# Substitutions in a nanobody designed against a stress responsive A/B barrel domain

The target is a bacterial stress responsive A/B barrel domain.

Target sequence: MIRHMLLVRWKPEFPEAQRQDWLDKVRALPEKIETIRSLSVGADVLDGQRSWDHGLVADFDSLDDVRAYAVHPDHLPLIAISGPNTEAMASVDFTI

Starting nanobody, numbered sequentially along the chain: EVQLVESGGGLVQPGGSLRLSCAASGFTFSSYHMSWVRQAPGKGLEWIGRIFDVGPKVYNPSLKSLVTISRDNSKNTLYLQMNSLRAEDTATYYCARSPDLFGFKLWDLDIWGQGTTVTVSS

All complexes described here are modelled, and the binding outcomes drawn from them are predictions rather than measurements.

## 1. Candidate W107N

For W107N, the predicted change in binding is an increase. In the binder's CDR3, W107 hydrogen-bonds to the backbone of target G83, whereas N107 has no stable partner. The nanobody shifts, bringing its L101 against target R67 and A70 and its F102 against target H4, while some framework contacts lapse. Removing the bulky indole may let the loop settle more favorably. This candidate becomes the incumbent, the design on which further substitutions are made.

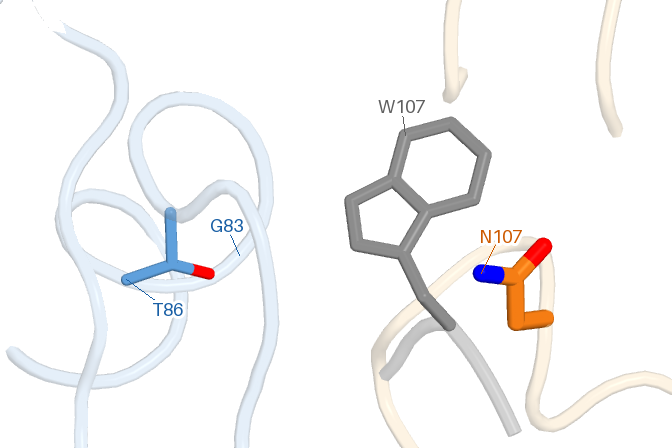
W107N near target G83 and T86, with the old side chain in gray, the new one in orange and target residues in blue. Throughout, dashed lines are the polar contacts of just the one model drawn; the discussion ignores those that don't recur across predictions.

## 2. Candidate P56V

Put simply, P56V is predicted to make the binder hold the target more tightly. In CDR2, proline touches target V71; valine also reaches L76, which binder F52 releases. Because that contact merely changes hands, the benefit may come from lifting proline's constraint on the backbone. P56V joins W107N in the incumbent.

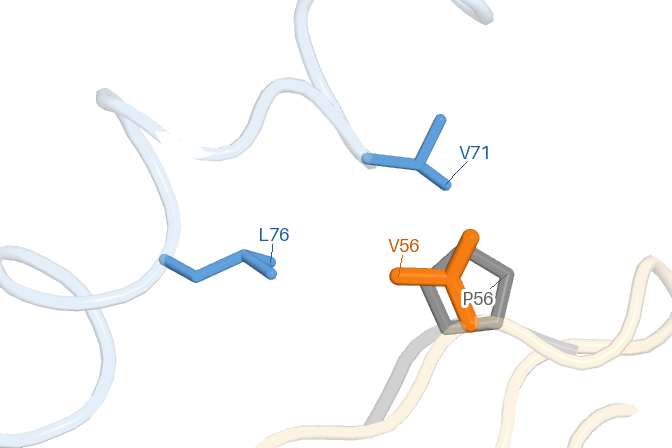
P56V beside target V71 and L76.

## 3. Candidate V58I

Swapped into the incumbent, V58I impairs modelled binding. Either side chain at this CDR2 position rests against target L76, I79 and A80. Its neighbors adjust, however: binder F52 trades target A70 for L76, and binder V56 loses L76. The extra carbon may crowd an already fitted surface, and V58 stays.

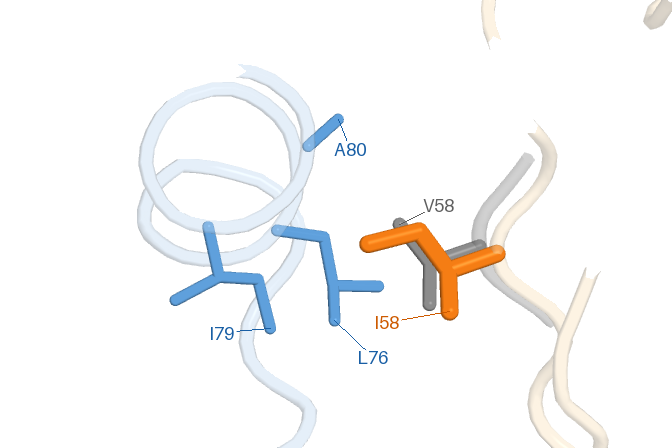
V58I with target L76, I79 and A80.

## 4. Candidate L101P

It would seem that L101P leaves predicted affinity far lower. The CDR3 leucine spans target R67 and A70, but proline reaches only A70. Farther along the loop, binder K105 loses a hydrogen bond to target T86 and its packing against M89. Proline plausibly both shortens the reach of this position and distorts the loop, so L101 is kept.

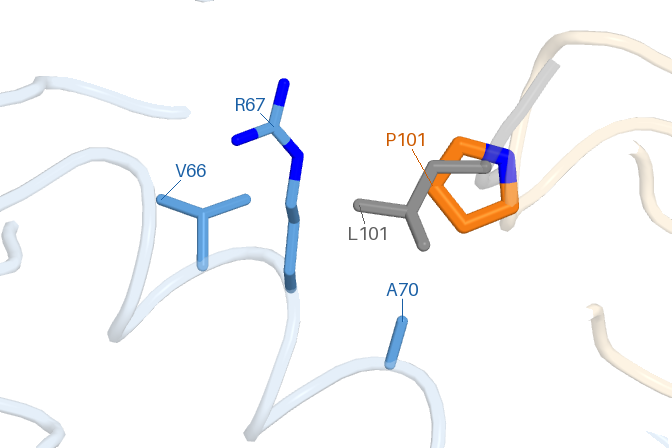
L101P near target V66, R67 and A70.

## 5. Candidate F52Y

Relative to the incumbent, F52Y greatly weakens the computed association. F52 in CDR2 lies against target A70 and V71, while tyrosine retains only V71. Binder K105 also loses a hydrogen bond to target T86 and approaches the like charge of target K11. The added hydroxyl may be hard to accommodate on this nonpolar patch. The incumbent stands.

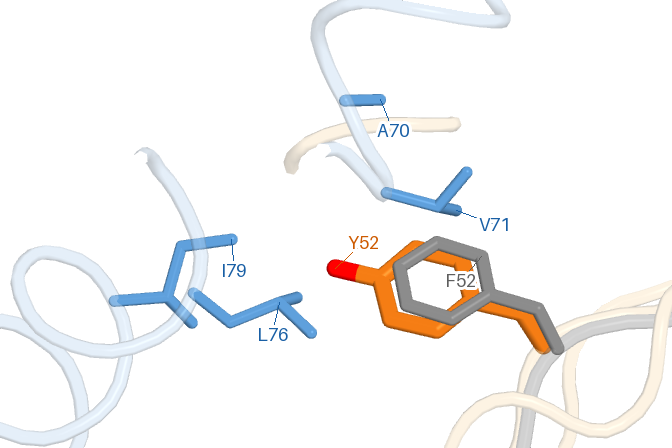
F52Y among target A70, V71, L76 and I79.

## 6. Candidate V54K

Given V54K, the candidate is expected to fall short of the incumbent in binding. V54 in CDR2 only grazes target V71, and lysine finds no lasting contact. Binder V58 also loses target I79, so the cost may be indirect, though the contacts do not settle the cause. Valine remains.

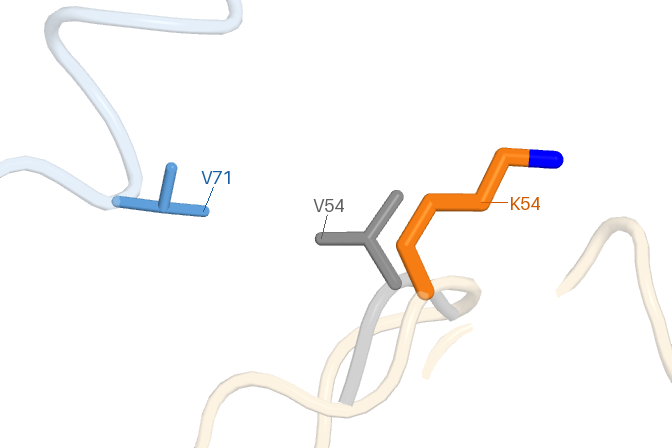
V54K near target V71.

## 7. Candidate F102L

The computed effect of F102L is a decrease in binding. In CDR3, F102 nestles among target H4, V66, Y69 and A70, bridging a strand and a helix. Leucine meets only target R67. The binder shifts, and its K105 loses hydrogen bonds to the backbone of target G83 and T86. The broad, flat ring appears to anchor the loop and is retained.

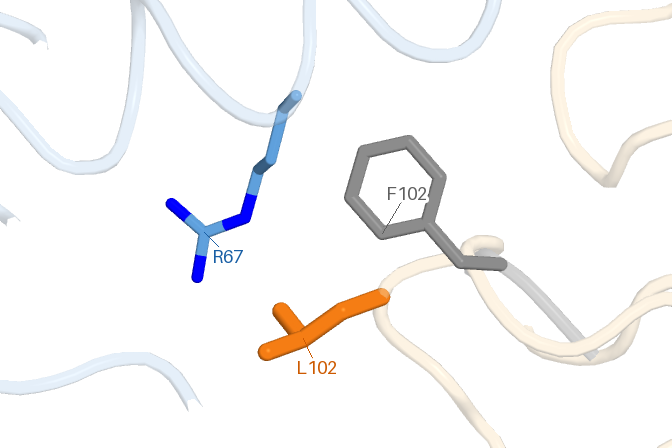
F102L near target R67, with the old binder superimposed on the new pose.

## 8. Candidate F102M

In plain terms, F102M loosens the binder's predicted grip. Of the target residues around the phenyl ring, methionine keeps only V66. The binder again moves, and its L101 parts from target A70. A flexible hydrophobic chain seems unable to replace the ring's shape, so the incumbent is unchanged.

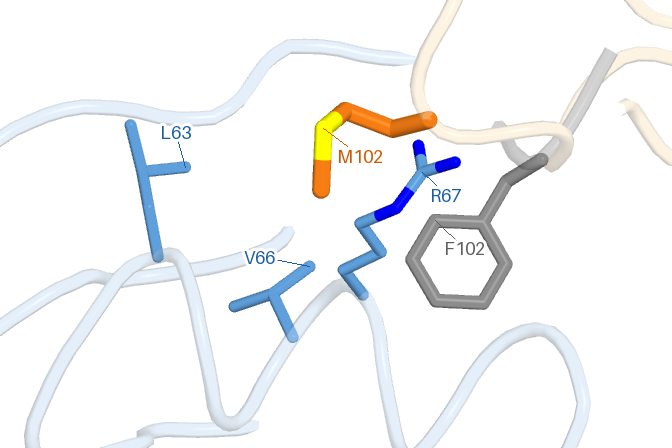
F102M with target L63, V66 and R67, the old binder overlaid on the new pose.

## 9. Candidate K105T

Introduced into the incumbent, K105T boosts predicted binding. The CDR3 lysine hydrogen-bonds to target G83 and T86 and touches M89. Threonine gives up those bonds and sits against A88 and M89 on a target strand. Elsewhere, binder W47, F52 and F104 gain contacts with target G83, I79 and H75, respectively.

A compact side chain may allow closer seating across the interface, outweighing hydrogen bonds that must compete with water. The new incumbent carries W107N/P56V/K105T.

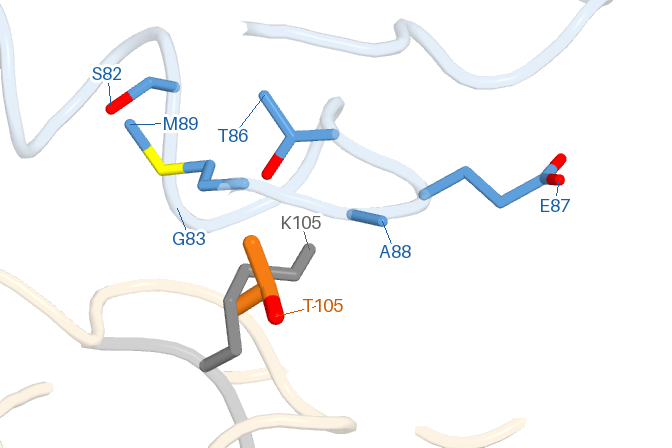
K105T alongside target S82, G83, T86, E87, A88 and M89.

## 10. Candidate F52V

F52V appears to leave computed affinity much lower. Binder F52 now covers target A70, V71 and I79. The valine candidate cannot be placed reliably on the target, so its contacts are unknown. A short, branched side chain probably cannot span this patch, and F52 stays.

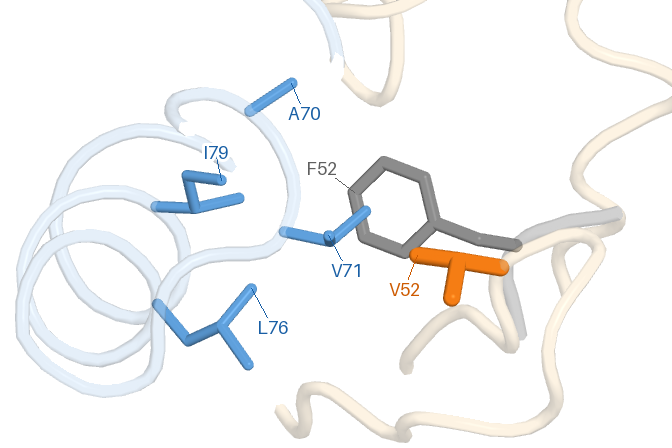
F52V with target A70, V71, L76 and I79.

## 11. Candidate F102Y

Compared with the incumbent, F102Y sharply weakens the modelled association. Tyrosine preserves contact with target H4, V66 and Y69 but loses A70, and binder F104 comes away from target H75. These modest changes hardly account for so large a loss. One possibility is that the hydroxyl is buried without a good hydrogen-bonding partner. The substitution is dropped.

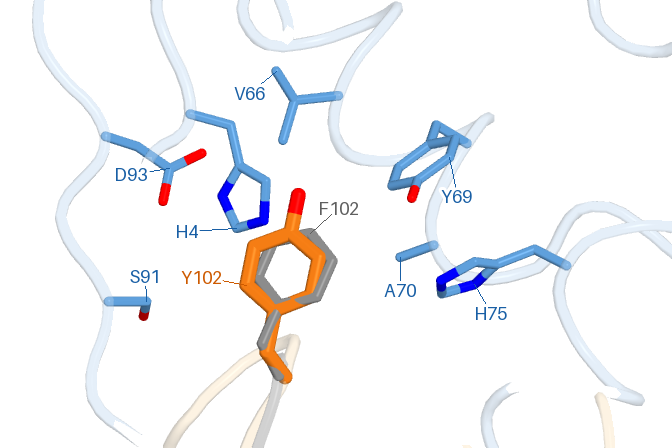
F102Y among target H4, V66, Y69, A70, H75, S91 and D93.

## 12. Candidate F104Y

With F104Y, the candidate is expected to bind about as well as the incumbent. F104 in CDR3 contacts target H75, I79 and M89; tyrosine keeps I79 and M89. That preserved packing may be why a hydroxyl is tolerated here. With no clear gain, F104 is retained.

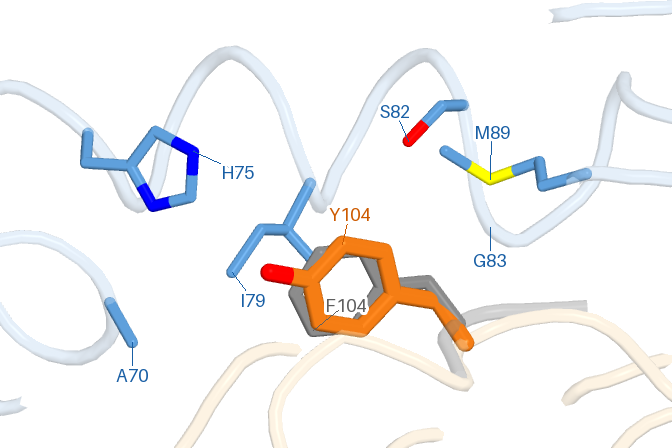
F104Y near target A70, H75, I79, S82, G83 and M89.

## 13. Candidate L101T

For L101T, the prediction is a decrease in binding. Where the binder's leucine lies across target R67 and A70, threonine merely brushes A70. Other contacts hold steady, which suggests that leucine's own nonpolar reach matters. L101 remains in place.

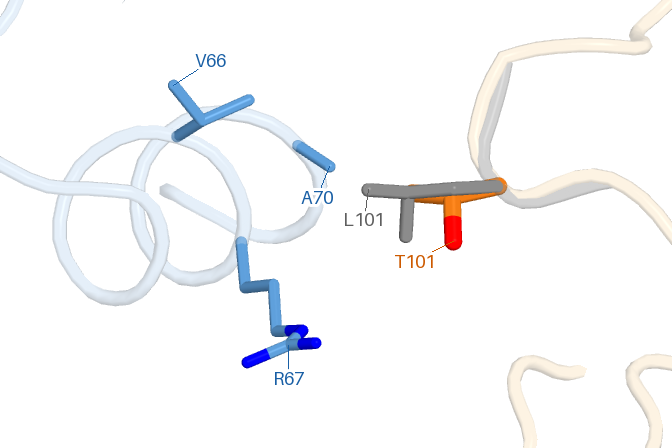
L101T beside target V66, R67 and A70.

## 14. Candidate V56A

Simply stated, V56A leaves the binder's predicted hold much as before. Alanine keeps target V71 and gives up L76, which binder F52 picks up. Reaching L76 from position 56 thus seems dispensable, consistent with the earlier gain arising from the removal of proline. The incumbent keeps V56.

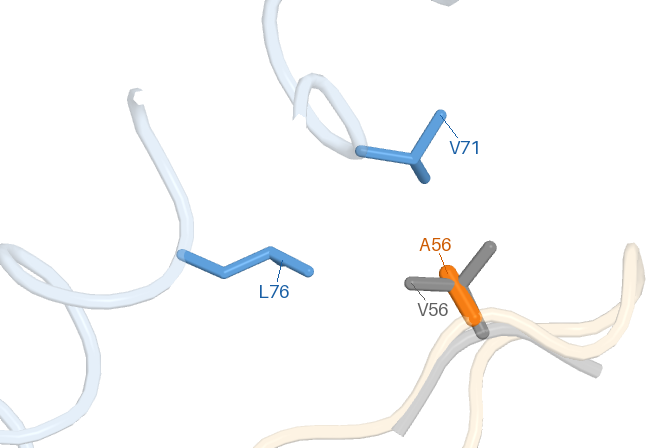
V56A beside target V71 and L76.

## 15. Candidate L101E

Placed in the incumbent, L101E impairs computed binding. Glutamate forms a salt bridge with target R67, replacing leucine's packing against R67 and A70. Charged groups must shed water to pair, and this pairing apparently does not repay the lost nonpolar contact. Leucine is kept.

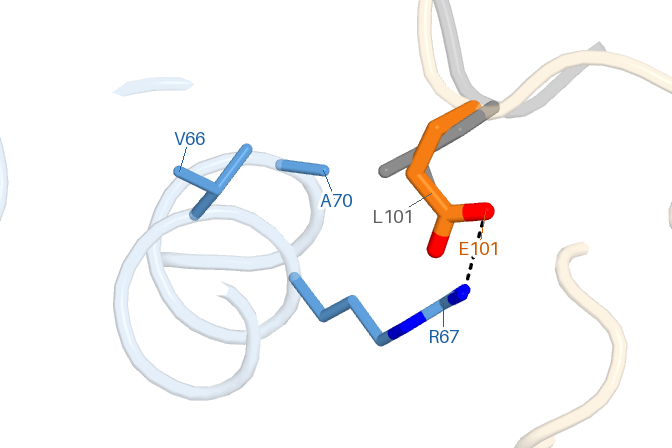
L101E with target V66, R67 and A70.

## 16. Candidate F102N

It seems that F102N lowers predicted affinity. Asparagine only skims target H4, A70 and D93, and binder L101 and T105 lose target A70 and A88, respectively. Binder N107 gains contacts with target A88 and M89, without rescuing the candidate. A small polar side chain probably leaves the ring's site underfilled, so F102 stays.

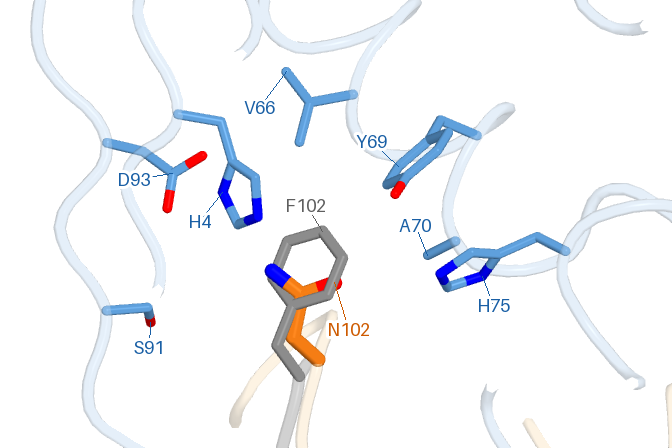
F102N among target H4, V66, Y69, A70, H75, S91 and D93.

## 17. Candidate F52Y

Relative to the incumbent, which now contains T105, F52Y weakens the predicted association. Tyrosine holds target V71 but loses A70 and I79. The penalty is milder than in candidate 5, yet it persists without binder K105, pointing to a poor local fit for the hydroxyl. F52 is retained.

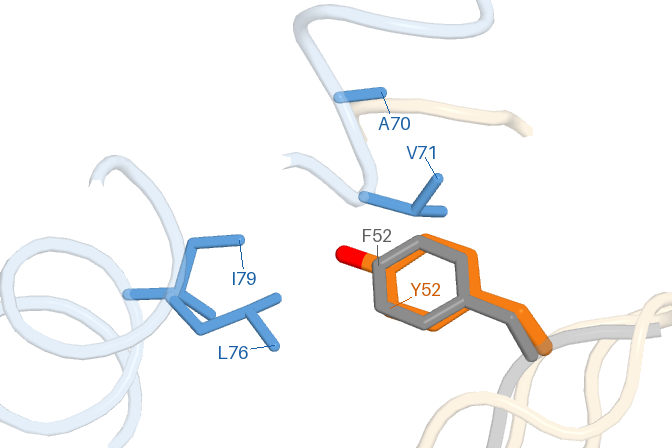
F52Y near target A70, V71, L76 and I79.

## 18. Candidate V56W

Given V56W, binding is expected to fall far short of the incumbent's. Tryptophan keeps target V71 and exchanges L76 for P73, while binder V58 also loses target L76. Since alanine and valine both serve here, the large indole probably disrupts the seating of CDR2. It is not carried forward.

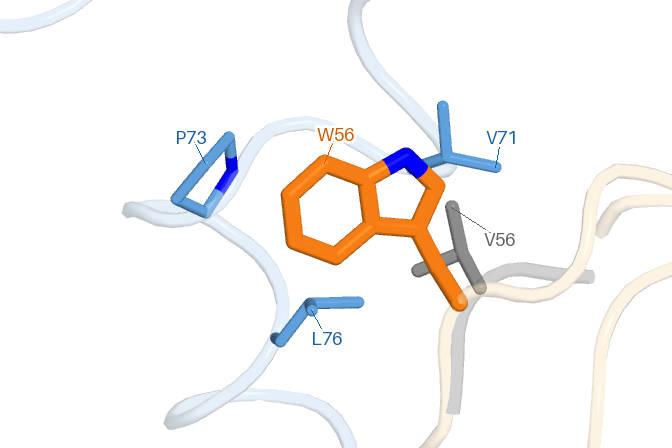
V56W with target V71, P73 and L76.

## 19. Candidate T105H

The modelled effect of T105H is a decrease in binding. Histidine leaves threonine's site on target A88 and M89 to lie against T86 and E87, hydrogen-bonding to their backbone. Binder F52 loses target I79, and binder F104 loses target M89. As with lysine, a larger side chain seems to gain hydrogen bonds at the expense of packing elsewhere. T105 stays.

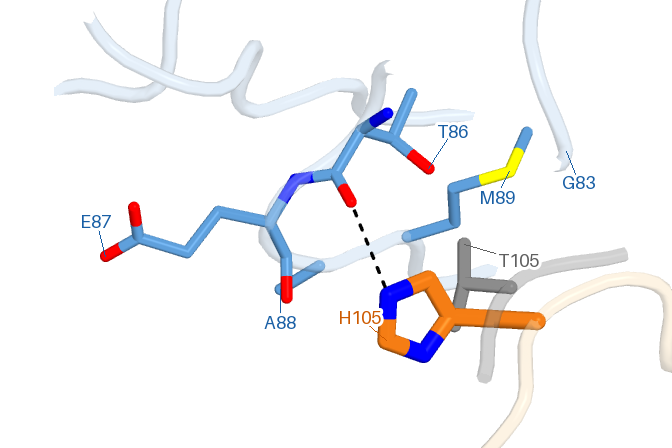
T105H alongside target G83, T86, E87, A88 and M89.

## The final design and what the target favors

The best design is candidate 9, W107N/P56V/K105T, which is predicted to bind far better than the starting nanobody.

Final sequence: EVQLVESGGGLVQPGGSLRLSCAASGFTFSSYHMSWVRQAPGKGLEWIGRIFDVGVKVYNPSLKSLVTISRDNSKNTLYLQMNSLRAEDTATYYCARSPDLFGFTLNDLDIWGQGTTVTVSS

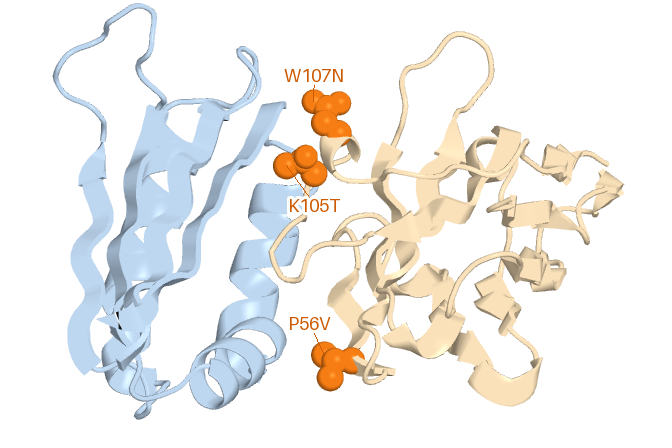
The final complex, with the target in pale blue, the binder in pale orange and the side chains of W107N/P56V/K105T as orange spheres.

The predictions favor closely fitted nonpolar side chains along the target's helical surface. Binder F52 covers target A70, V71 and I79, while binder F102 sits among target H4, V66, Y69 and A70. Both positions prefer phenylalanine to every replacement tried, including tyrosine. Binder L101 lies across target R67 and A70 and outperforms proline, threonine and glutamate. Binder position 104, against target I79 and M89, accepts either phenylalanine or tyrosine.

Around these residues, the models favor compact side chains in the binder: valine or alanine at 56, valine at 54 and 58, and threonine at 105, facing target A88 and M89. At binder position 107, asparagine is preferred to tryptophan, and in the final model it hydrogen-bonds to the backbone of target E87. Framework residues W47, N60 and P61 complete the interface around target A80, G83 and P84, although their preferences are untested.

The predictions argue most strongly against bulk at binder position 56, proline at 101, valine at 52 and a hydroxyl on the ring at 52 or 102. They also disfavor giving up fitted packing for a salt bridge at 101 or for hydrogen bonds at 105.